A tyrosine on a strand of the Theionarchaea archaeon sulfurtransferase complex subunit TusB marks the site considered here. Proline, valine and leucine lie near it, and charged residues occupy the neighbouring helices and loops. The binder is an antibody Fv, numbered sequentially along each chain. Every structure and binding outcome described here is a computational prediction, not a measurement.

Target sequence: MLYIVNKSPYSSHSLESCLKIAKEGDSVLLIEDGVLGVSHELVSKTQEKGISVYVLEADAHARGIQSPIPVVDYGGFVDLVAADGVVTWS

Starting design: VH: QVQLQQSGSEMARPGASVKLPCKASGDNFVNRDFHWVKQRHGHGPEWIGNITPVTNQANYAEKFKNKVTLTVDRSSRTVYMHLSRLTSEDSAVYYCTRQDKGQPGAYWGQGTSLTVSS VL: DILMTQTPLSLPVSLGDQASISCRSSQNLLSSEGNNRLEWYLQRPGQSPKLLIYKASNRASGVPDRFSGSGSGTDFTLKISRVEAEDLGIYYCFQYRGDPFTFGGGTKLEIK

A model of the two together, with the target as the first chain:
């Protein structure tokens, strides 16, 4: 399952709530304001559960963020959506 | 069903470079880590590194950082391991593996036997 | 690097015997979520390694129930309740808790 999170963990519970449902082997993609959370401890907690966390490069770049977690371009975003079932978590 | 196709045998001379393919078939490719393992004849396996196709991000064991480069071609669903400045120490079987549900070695290729000799 | 120490290095058995293989890690393999990042592999002659056990105690798909894994933290055990001819080969433990990922030195299960 791919979960798309578009809100900052500093201003929303979206990522935290997503973690209650996501399982080992699932993926999380941070987009829009969700990319503000790339250094949040919830991301580390997610990765420890065996969940892959990615950030959309364009949205990180637009906000001046150098991501410490893996980035995907728009082609990678399309490939992720095509490869798995998708849930938007807002 | 997931299958990882590797070349059977590769020959190279000392100082050359070689590019070893791992072609994946099955359902998932872009969001699964691929790992490479070296095994010299009569020795145990040794983890080299991994790559995630969707991010094109690779990680390497320190021992291999100046020897190995991992790349991916998403359109052909193929991961490549590039070995440079070959020596006889690089003669080994090289396995590619694909993770599943956090298990790094859920699927294994049959291995490529690389022989480096003058 | 996390050192993985296997004992014994060689384990001669008769078919039908119980076999027990030990793996000890130099660092704790238990993740913050409570999972041991420890796997067991069997490599038969001329073959690639095959995953037997993941997360220290879970059998991989298609692995017979005569294989069982136990232990936590730094001490792990693989048991085979009744050894069959297809079980002969070299067993490796493997950790993916710390970078680089590392294998144990191997235990050769062979006929007396």
């Amino acid at each position: 399952m791919l979960y798309i999170v578009n809100k900052s963990p500093y201003s929303s519970h979206s990522l935290e709530s997503c973690l209650k449902i996501a399982k080992e082997g699932d993926s999380v993609l941070l987009i829009e304001d969700g990319v503000l959370g790339v250094s949040h401890e919830l991301v580390s907690k997610t990765q420890e559960k065996g969940i892959s966390v990615y950030v959309l490069e364009a949205d990180a770049h637009a906000r001046g963020i150098q991501s410490p977690i893996p980035v995907v371009d728009y082609g990678g975003f399309v490939d992720l959506v095509a490869a798995d079932g998708v849930v938007t978590w807002s | 069903q997931v299958q990882l196709q590797q070349s059977g045998s590769e020959m190279a001379r000392p100082g050359a470079s070689v590019k070893l393919p791992c072609k994946a078939s099955g359902d998932n490719f872009v969001n699964r880590d691929f790992h490479w393992v070296k095994q010299r004849h009569g020795h145990g396996p040794e983890w080299i590194g991994n790559i995630t196709p969707v991010t094109n991000q690779a990680n390497y064991a320190e021992k291999f950082k100046n020897k190995v480069t991992l790349t991916v071609d998403r359109s052909s669903r193929t991961v490549y391991m590039h070995l440079s400045r070959l020596t006889s120490e690089d003669s080994a079987v090289y396995y590619c593996t694909r993770q599943d549900k956090g298990q790094p070695g859920a699927y294994w290729g049959q291995g490529t036997s690389l022989t480096v000799s003058s | 690097d996390i050192l993985m120490t296997q004992t014994p290095l060689s384990l001669p058995v008769s078919l039908g015997d119980q076999a027990s293989i030990s793996c000890r890690s130099s660092q704790n393999l238990l993740s913050s979520e409570g999972n041991n990042r420890l796997e067991w592999y069997l490599q038969r002659p001329g073959q690639s390694p095959k995953l037997l056990i993941y997360k220290a105690s879970n059998r991989a798909s298609g692995v017979p129930d005569r294989f069982s894994g136990s232990g936590s933290g730094t001490d792990f055990t693989l048991k085979i309740s009744r050894v069959e001819a297809e079980d002969l080969g070299i067993y490796y433990c493997f950790q993916y808790r710390g970078d680089p990922f590392t294998f144990g030195g191997g235990t050769k299960l062979e006929i007396k």

Binder residues carry the label VH or VL, and residues without one belong to TusB. At the start, VH Val54 rests against Tyr54, Val72, Gly76 and Leu80, VH Thr55 against Tyr54 and Pro70, and VH Gln57 against Pro70. VH Val30 and VH Asn31 meet Asp79 and Leu80 respectively, while the framework residue VH Arg74 forms salt bridges with Asp73 and Asp79. The VL loops face Glu24, Glu48 and Lys49. Each round modifies the best design so far, called the parent, and is compared with it.

The variant with VH threonine 52 to aspartate is predicted to engage the target far less strongly than the parent does. The threonine, in CDR-H2, only grazes Tyr54, yet with aspartate the binder has no reliable placement. A charge beside the aromatic ring may lose water without gaining a partner.

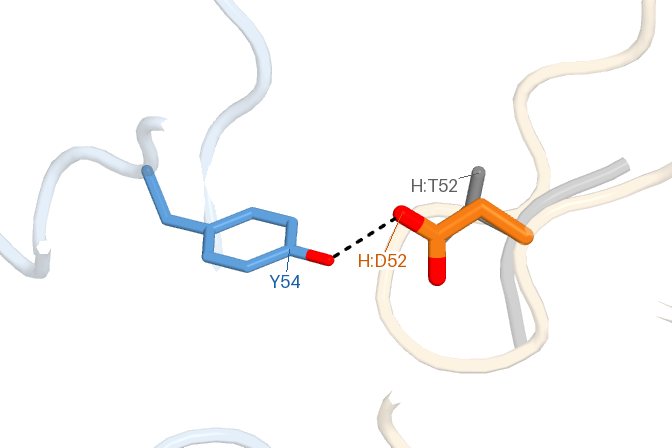
VH threonine 52 to aspartate beside Tyr54, with the old side chain in gray, the new one in orange and the target in blue. Here and below, any dashes link polar atoms that lie close in one sampled model; the discussion ignores those that don't recur across predictions.

Changing VH asparagine 28 to glutamate together with VL arginine 37 to serine leaves predicted binding essentially unchanged. The asparagine's faint contact with Ala83 disappears, as do the arginine's hydrogen bond to the Glu48 backbone and the salt bridge from VH Arg74 to Asp73. Neither new residue makes a lasting contact, which suggests that the lost ones contribute little. The parent is retained.

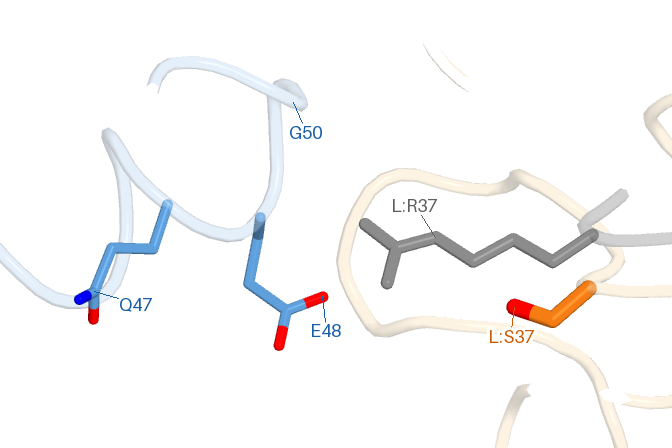
VL arginine 37 to serine, with Gln47, Glu48 and Gly50 of the target.

Modelled on its own, VL arginine 37 to asparagine looks neutral. The shorter CDR-L1 side chain gives up the hydrogen bond to the Glu48 backbone and finds no replacement. This bond again appears dispensable, but the swap brings no gain and is not kept.

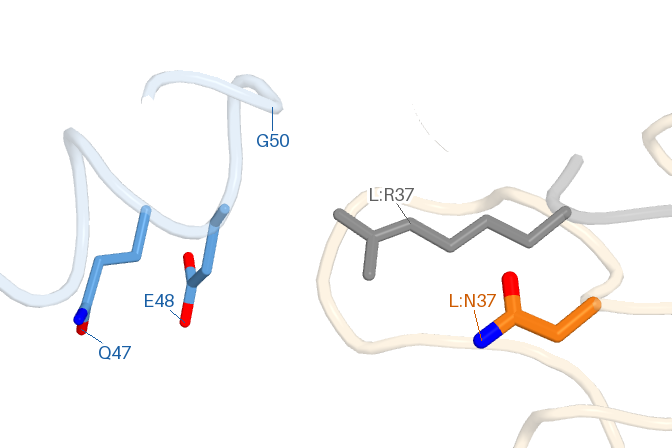
VL arginine 37 to asparagine near target Gln47, Glu48 and Gly50.

In the next round, VH threonine 55 to arginine renders the modelled binder much less adherent. The compact threonine lies against Tyr54 and Pro70, whereas the arginine variant cannot be placed with confidence. A long, charged side chain is probably hard to accommodate on these rings.

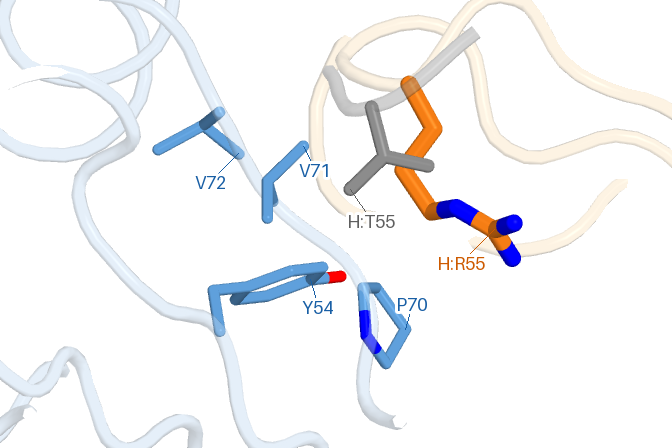
VH threonine 55 to arginine, with target Tyr54, Pro70, Val71 and Val72.

With VL glutamate 33 to tyrosine, the binder is predicted to engage TusB more strongly than the parent does. Both side chains lie along Glu48 and Lys49 on a target helix, so the difference seems to be one of chemistry. Tyrosine removes a negative charge near Glu48 and offers a flat ring to the aliphatic stems of both residues. This variant becomes the parent.

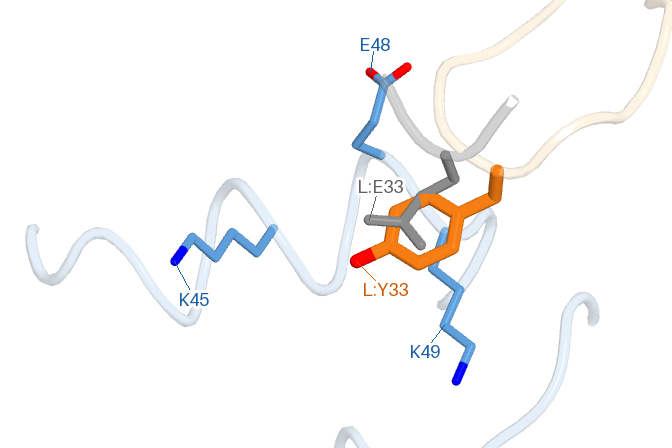
VL glutamate 33 to tyrosine beside target Lys45, Glu48 and Lys49.

Combining VH asparagine 28 to tyrosine with VH threonine 55 to isoleucine weakens computed binding. The tyrosine settles on Ala83 and Asp84, where asparagine merely brushes Ala83, and isoleucine retains the contacts with Tyr54 and Pro70. These contacts do not explain the decline, and neither swap can be blamed alone. Both are discarded.

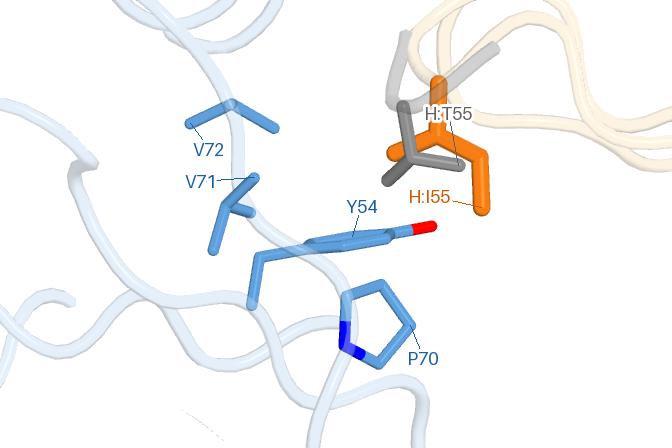
VH threonine 55 to isoleucine among target Tyr54, Pro70, Val71 and Val72.

Evaluated in silico, VH valine 54 to asparagine with VH threonine 55 to arginine looks like a severe setback. The parent's valine and threonine cover the largely nonpolar patch around Tyr54, and without them no credible complex emerges. An amide plausibly suits that patch poorly, but arginine alone already has a similar effect, so the asparagine's share is unknown.

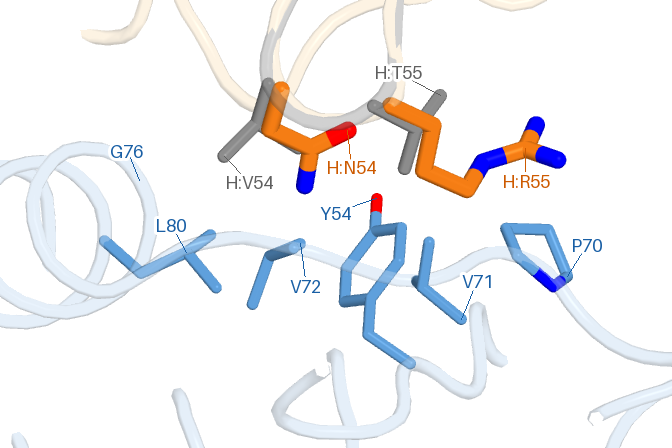
VH valine 54 to asparagine and VH threonine 55 to arginine, laid onto the parent's pose, with target Tyr54, Pro70, Val71, Val72, Gly76 and Leu80.

Together, VH threonine 52 to asparagine and VL tyrosine 33 to tryptophan loosen the binder's predicted hold. The new asparagine hydrogen bonds to Tyr54, which threonine hardly reaches. Tryptophan adds Leu19 to the existing contacts with Glu48 and Lys49, and VH Asn31 gains a hydrogen bond to Ser27. Added contacts thus need not mean a better design, and they leave this loss unexplained. The parent stands.

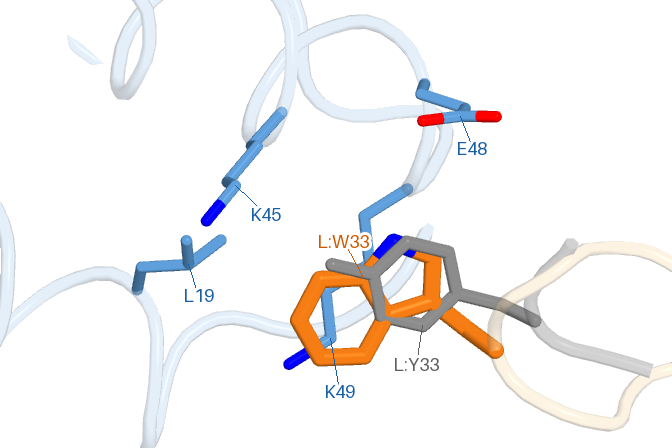
VL tyrosine 33 to tryptophan, with target Leu19, Lys45, Glu48 and Lys49.

The VH glutamine 57 to glutamate variant is expected to engage the target about as strongly as the parent does. The two side chains are nearly identical in shape, and both lean on Pro70. This CDR-H2 position appears to tolerate a negative charge without profiting from it, and glutamine stays.

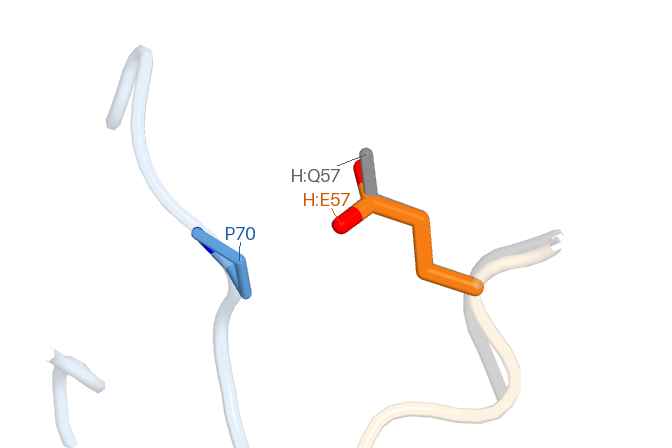
VH glutamine 57 to glutamate beside target Pro70.

Swapping VH asparagine 28 to serine leaves modelled binding much as it is. A marginal contact with Ala83 becomes a hydrogen bond to its backbone. Such a bond may do little more than replace one to water, and the swap is not carried forward.

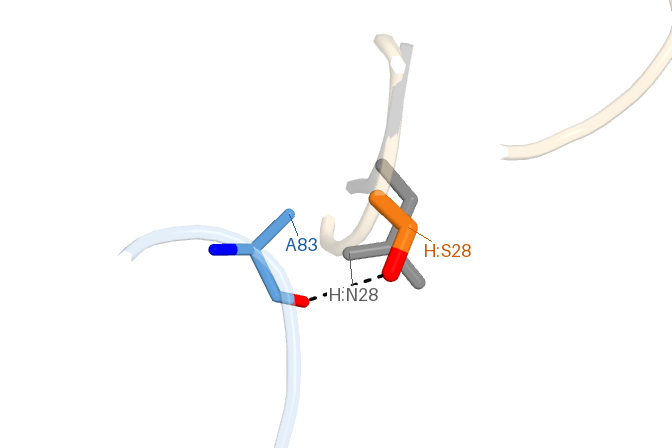
VH asparagine 28 to serine beside target Ala83.

By computation, VH glutamine 57 to tyrosine looks like an improvement. The partner is still Pro70, but it now meets an aromatic ring. Proline's ring hydrogens interact favourably with aromatic faces, which could explain why tyrosine surpasses both glutamine and glutamate. The new parent carries VH Tyr57 alongside VL Tyr33.

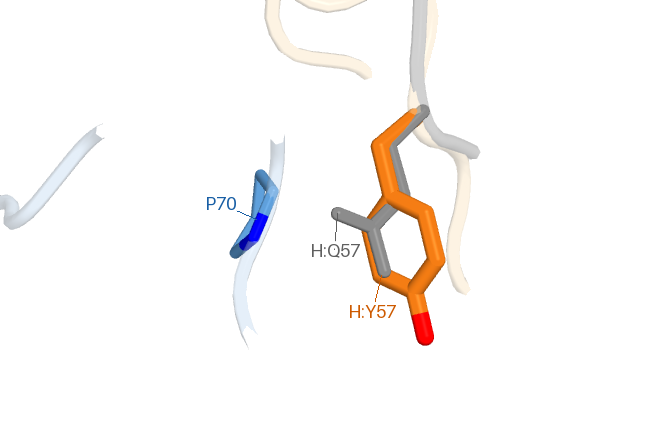
VH glutamine 57 to tyrosine, with Pro70 of the target.

In CDR-H3, VH glycine 102 to serine makes the modelled binder neither appreciably more nor less adherent. Glycine skims Glu24 and Gly25, whereas serine rests on Glu24 and hydrogen bonds to it. The cost of drawing water away from the carboxylate may cancel the benefit, and the parent keeps its glycine.

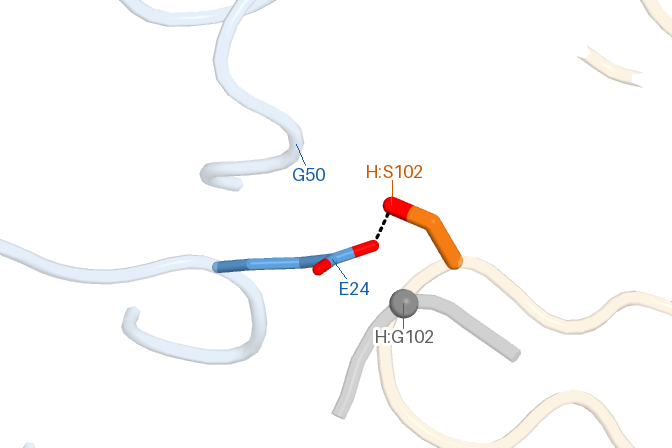
VH glycine 102 to serine near target Glu24 and Gly50.

A variant joining VH threonine 52 to isoleucine with VH valine 54 to phenylalanine is predicted to engage TusB far more weakly than the parent does. In this parent the threonine sits against Tyr54, and the valine fits among Tyr54, Val72, Gly76 and Leu80. The variant has no dependable binding geometry. Both replacements are hydrophobic but larger, so crowding is a reasonable inference, although their effects cannot be separated.

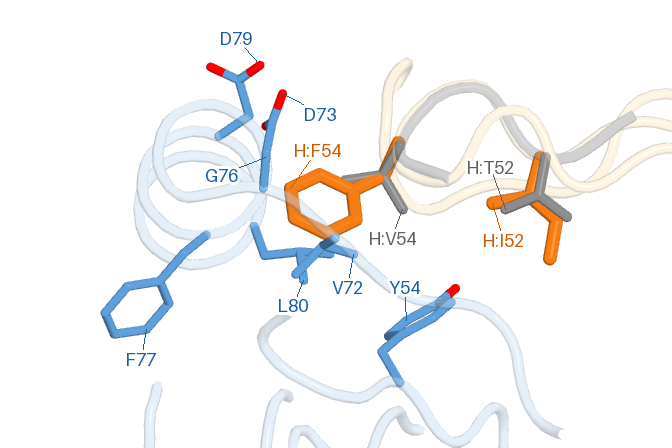
VH threonine 52 to isoleucine and VH valine 54 to phenylalanine, laid onto the parent's pose, with target Tyr54, Val72, Asp73, Gly76, Phe77, Asp79 and Leu80.

Changing VH threonine 55 to proline weakens predicted binding. Proline still touches Tyr54 and Pro70, but the adjacent VH Val54 loses Tyr54, and VH Arg74 loses its salt bridge to Asp73. Proline's constrained backbone may reshape the loop enough to displace its neighbour.

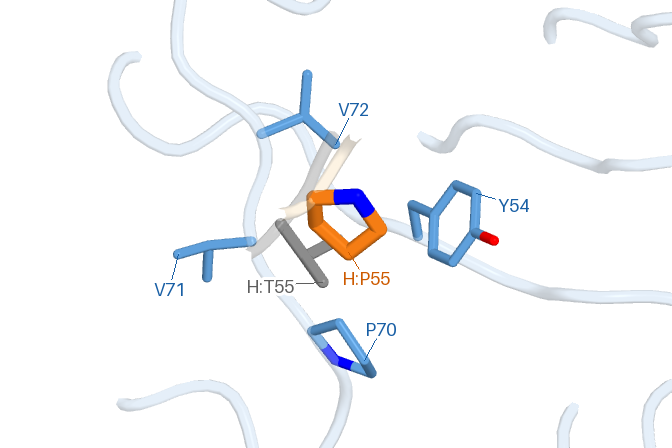
VH threonine 55 to proline, with target Tyr54, Pro70, Val71 and Val72.

Examined in silico, VH asparagine 31 to tyrosine looks like a large step backward. In the current parent, this CDR-H1 asparagine lightly borders Tyr54, Leu80, Ala83 and Asp84. With tyrosine, no trustworthy arrangement of the complex is found. Light contacts need not imply spare room, and the ring may simply not fit.

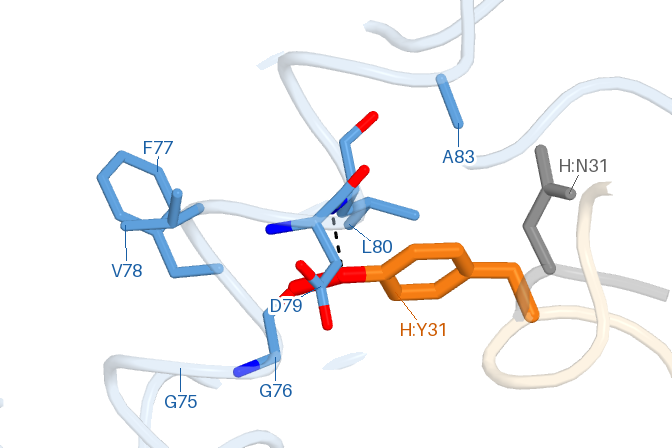
VH asparagine 31 to tyrosine beside target residues Gly75 to Leu80 and Ala83.

The swap of VH threonine 55 to asparagine leaves the binder with a weaker computed grip. Packing against Tyr54 and Pro70 gives way to a hydrogen bond with the Val71 backbone, and the bridge from VH Arg74 to Asp73 is lost. The polar bond apparently does not repay the loss of threonine's fit, so the parent remains.

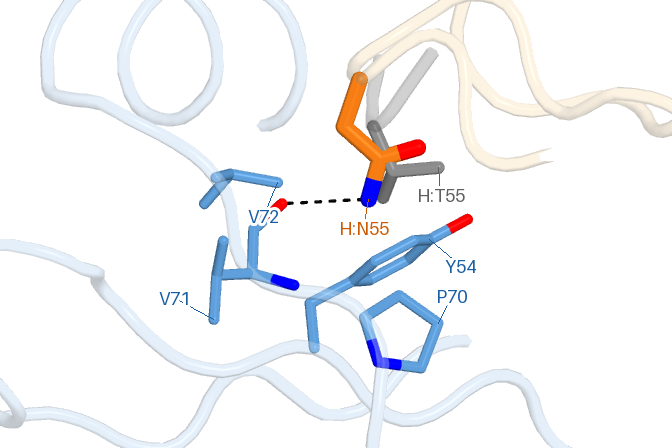
VH threonine 55 to asparagine among target Tyr54, Pro70, Val71 and Val72.

With VH alanine 58 to valine and VL serine 31 to asparagine, the binder is predicted to engage the target far more strongly than the parent does. Neither alanine nor valine keeps a steady contact with TusB. Nor does the serine, but the asparagine lies against Glu48 and hydrogen bonds to its backbone, while VL Tyr33 gains a hydrogen bond to the Lys45 backbone. Firmer anchoring of CDR-L1 on this helix is a plausible cause, though an indirect contribution from the valine cannot be excluded. The gain comes despite loss of the bridge from VH Arg74 to Asp73, so that loss is unlikely by itself to explain the earlier declines. Both swaps are kept.

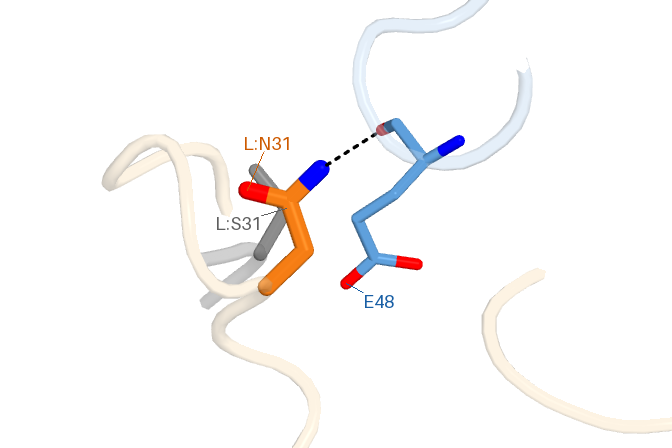
VL serine 31 to asparagine beside target Glu48.

This variant is the best design overall and is predicted to bind far better than the starting one. It differs from the start by VH Tyr57, VH Val58, VL Asn31 and VL Tyr33.

Final design: VH: QVQLQQSGSEMARPGASVKLPCKASGDNFVNRDFHWVKQRHGHGPEWIGNITPVTNYVNYAEKFKNKVTLTVDRSSRTVYMHLSRLTSEDSAVYYCTRQDKGQPGAYWGQGTSLTVSS VL: DILMTQTPLSLPVSLGDQASISCRSSQNLLNSYGNNRLEWYLQRPGQSPKLLIYKASNRASGVPDRFSGSGSGTDFTLKISRVEAEDLGIYYCFQYRGDPFTFGGGTKLEIK

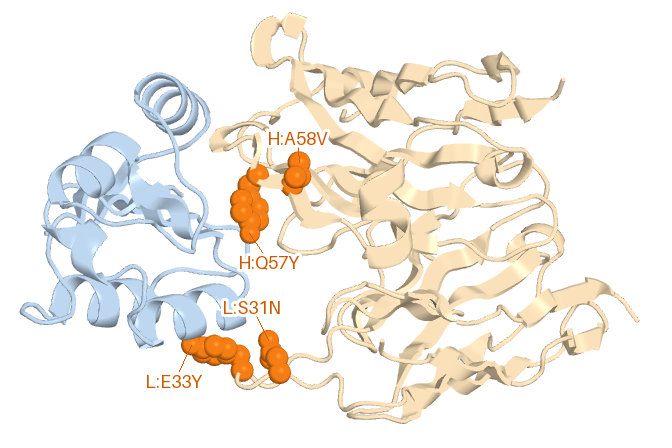
The whole final complex, with the target in pale blue, the binder in pale orange and the side chains that differ from the start as orange spheres.

The predictions favour a binder that holds two regions of TusB. On the patch around Tyr54, they favour compact, uncharged residues, namely VH Thr52, VH Val54 and VH Thr55, with the aromatic VH Tyr57 against Pro70. Nearby, VH Val30 and VH Arg74 meet Asp79. On the helix bearing Lys45, Glu48 and Lys49, they favour VL Tyr33 for packing and backbone hydrogen bonding, together with the amide of VL Asn31, whose benefit is seen only in company with VH Val58. Basic residues complement the target's acids, with VL Arg97 pairing with Glu48 and both VL Lys55 and VL Arg37 with Glu24, although VL Arg37 is replaceable in the starting design.

The predictions disfavour aspartate in place of VH Thr52, tyrosine in place of VH Asn31, joint enlargement of VH Thr52 and VH Val54, and every tested variant lacking VH Thr55. Extra hydrogen bonds to Ala83 or Glu24 bring no evident gain. The modelled preference is for small side chains around Tyr54, tyrosines on Pro70 and the Glu48 helix, and no added charge or bulk at the close-fitting centre.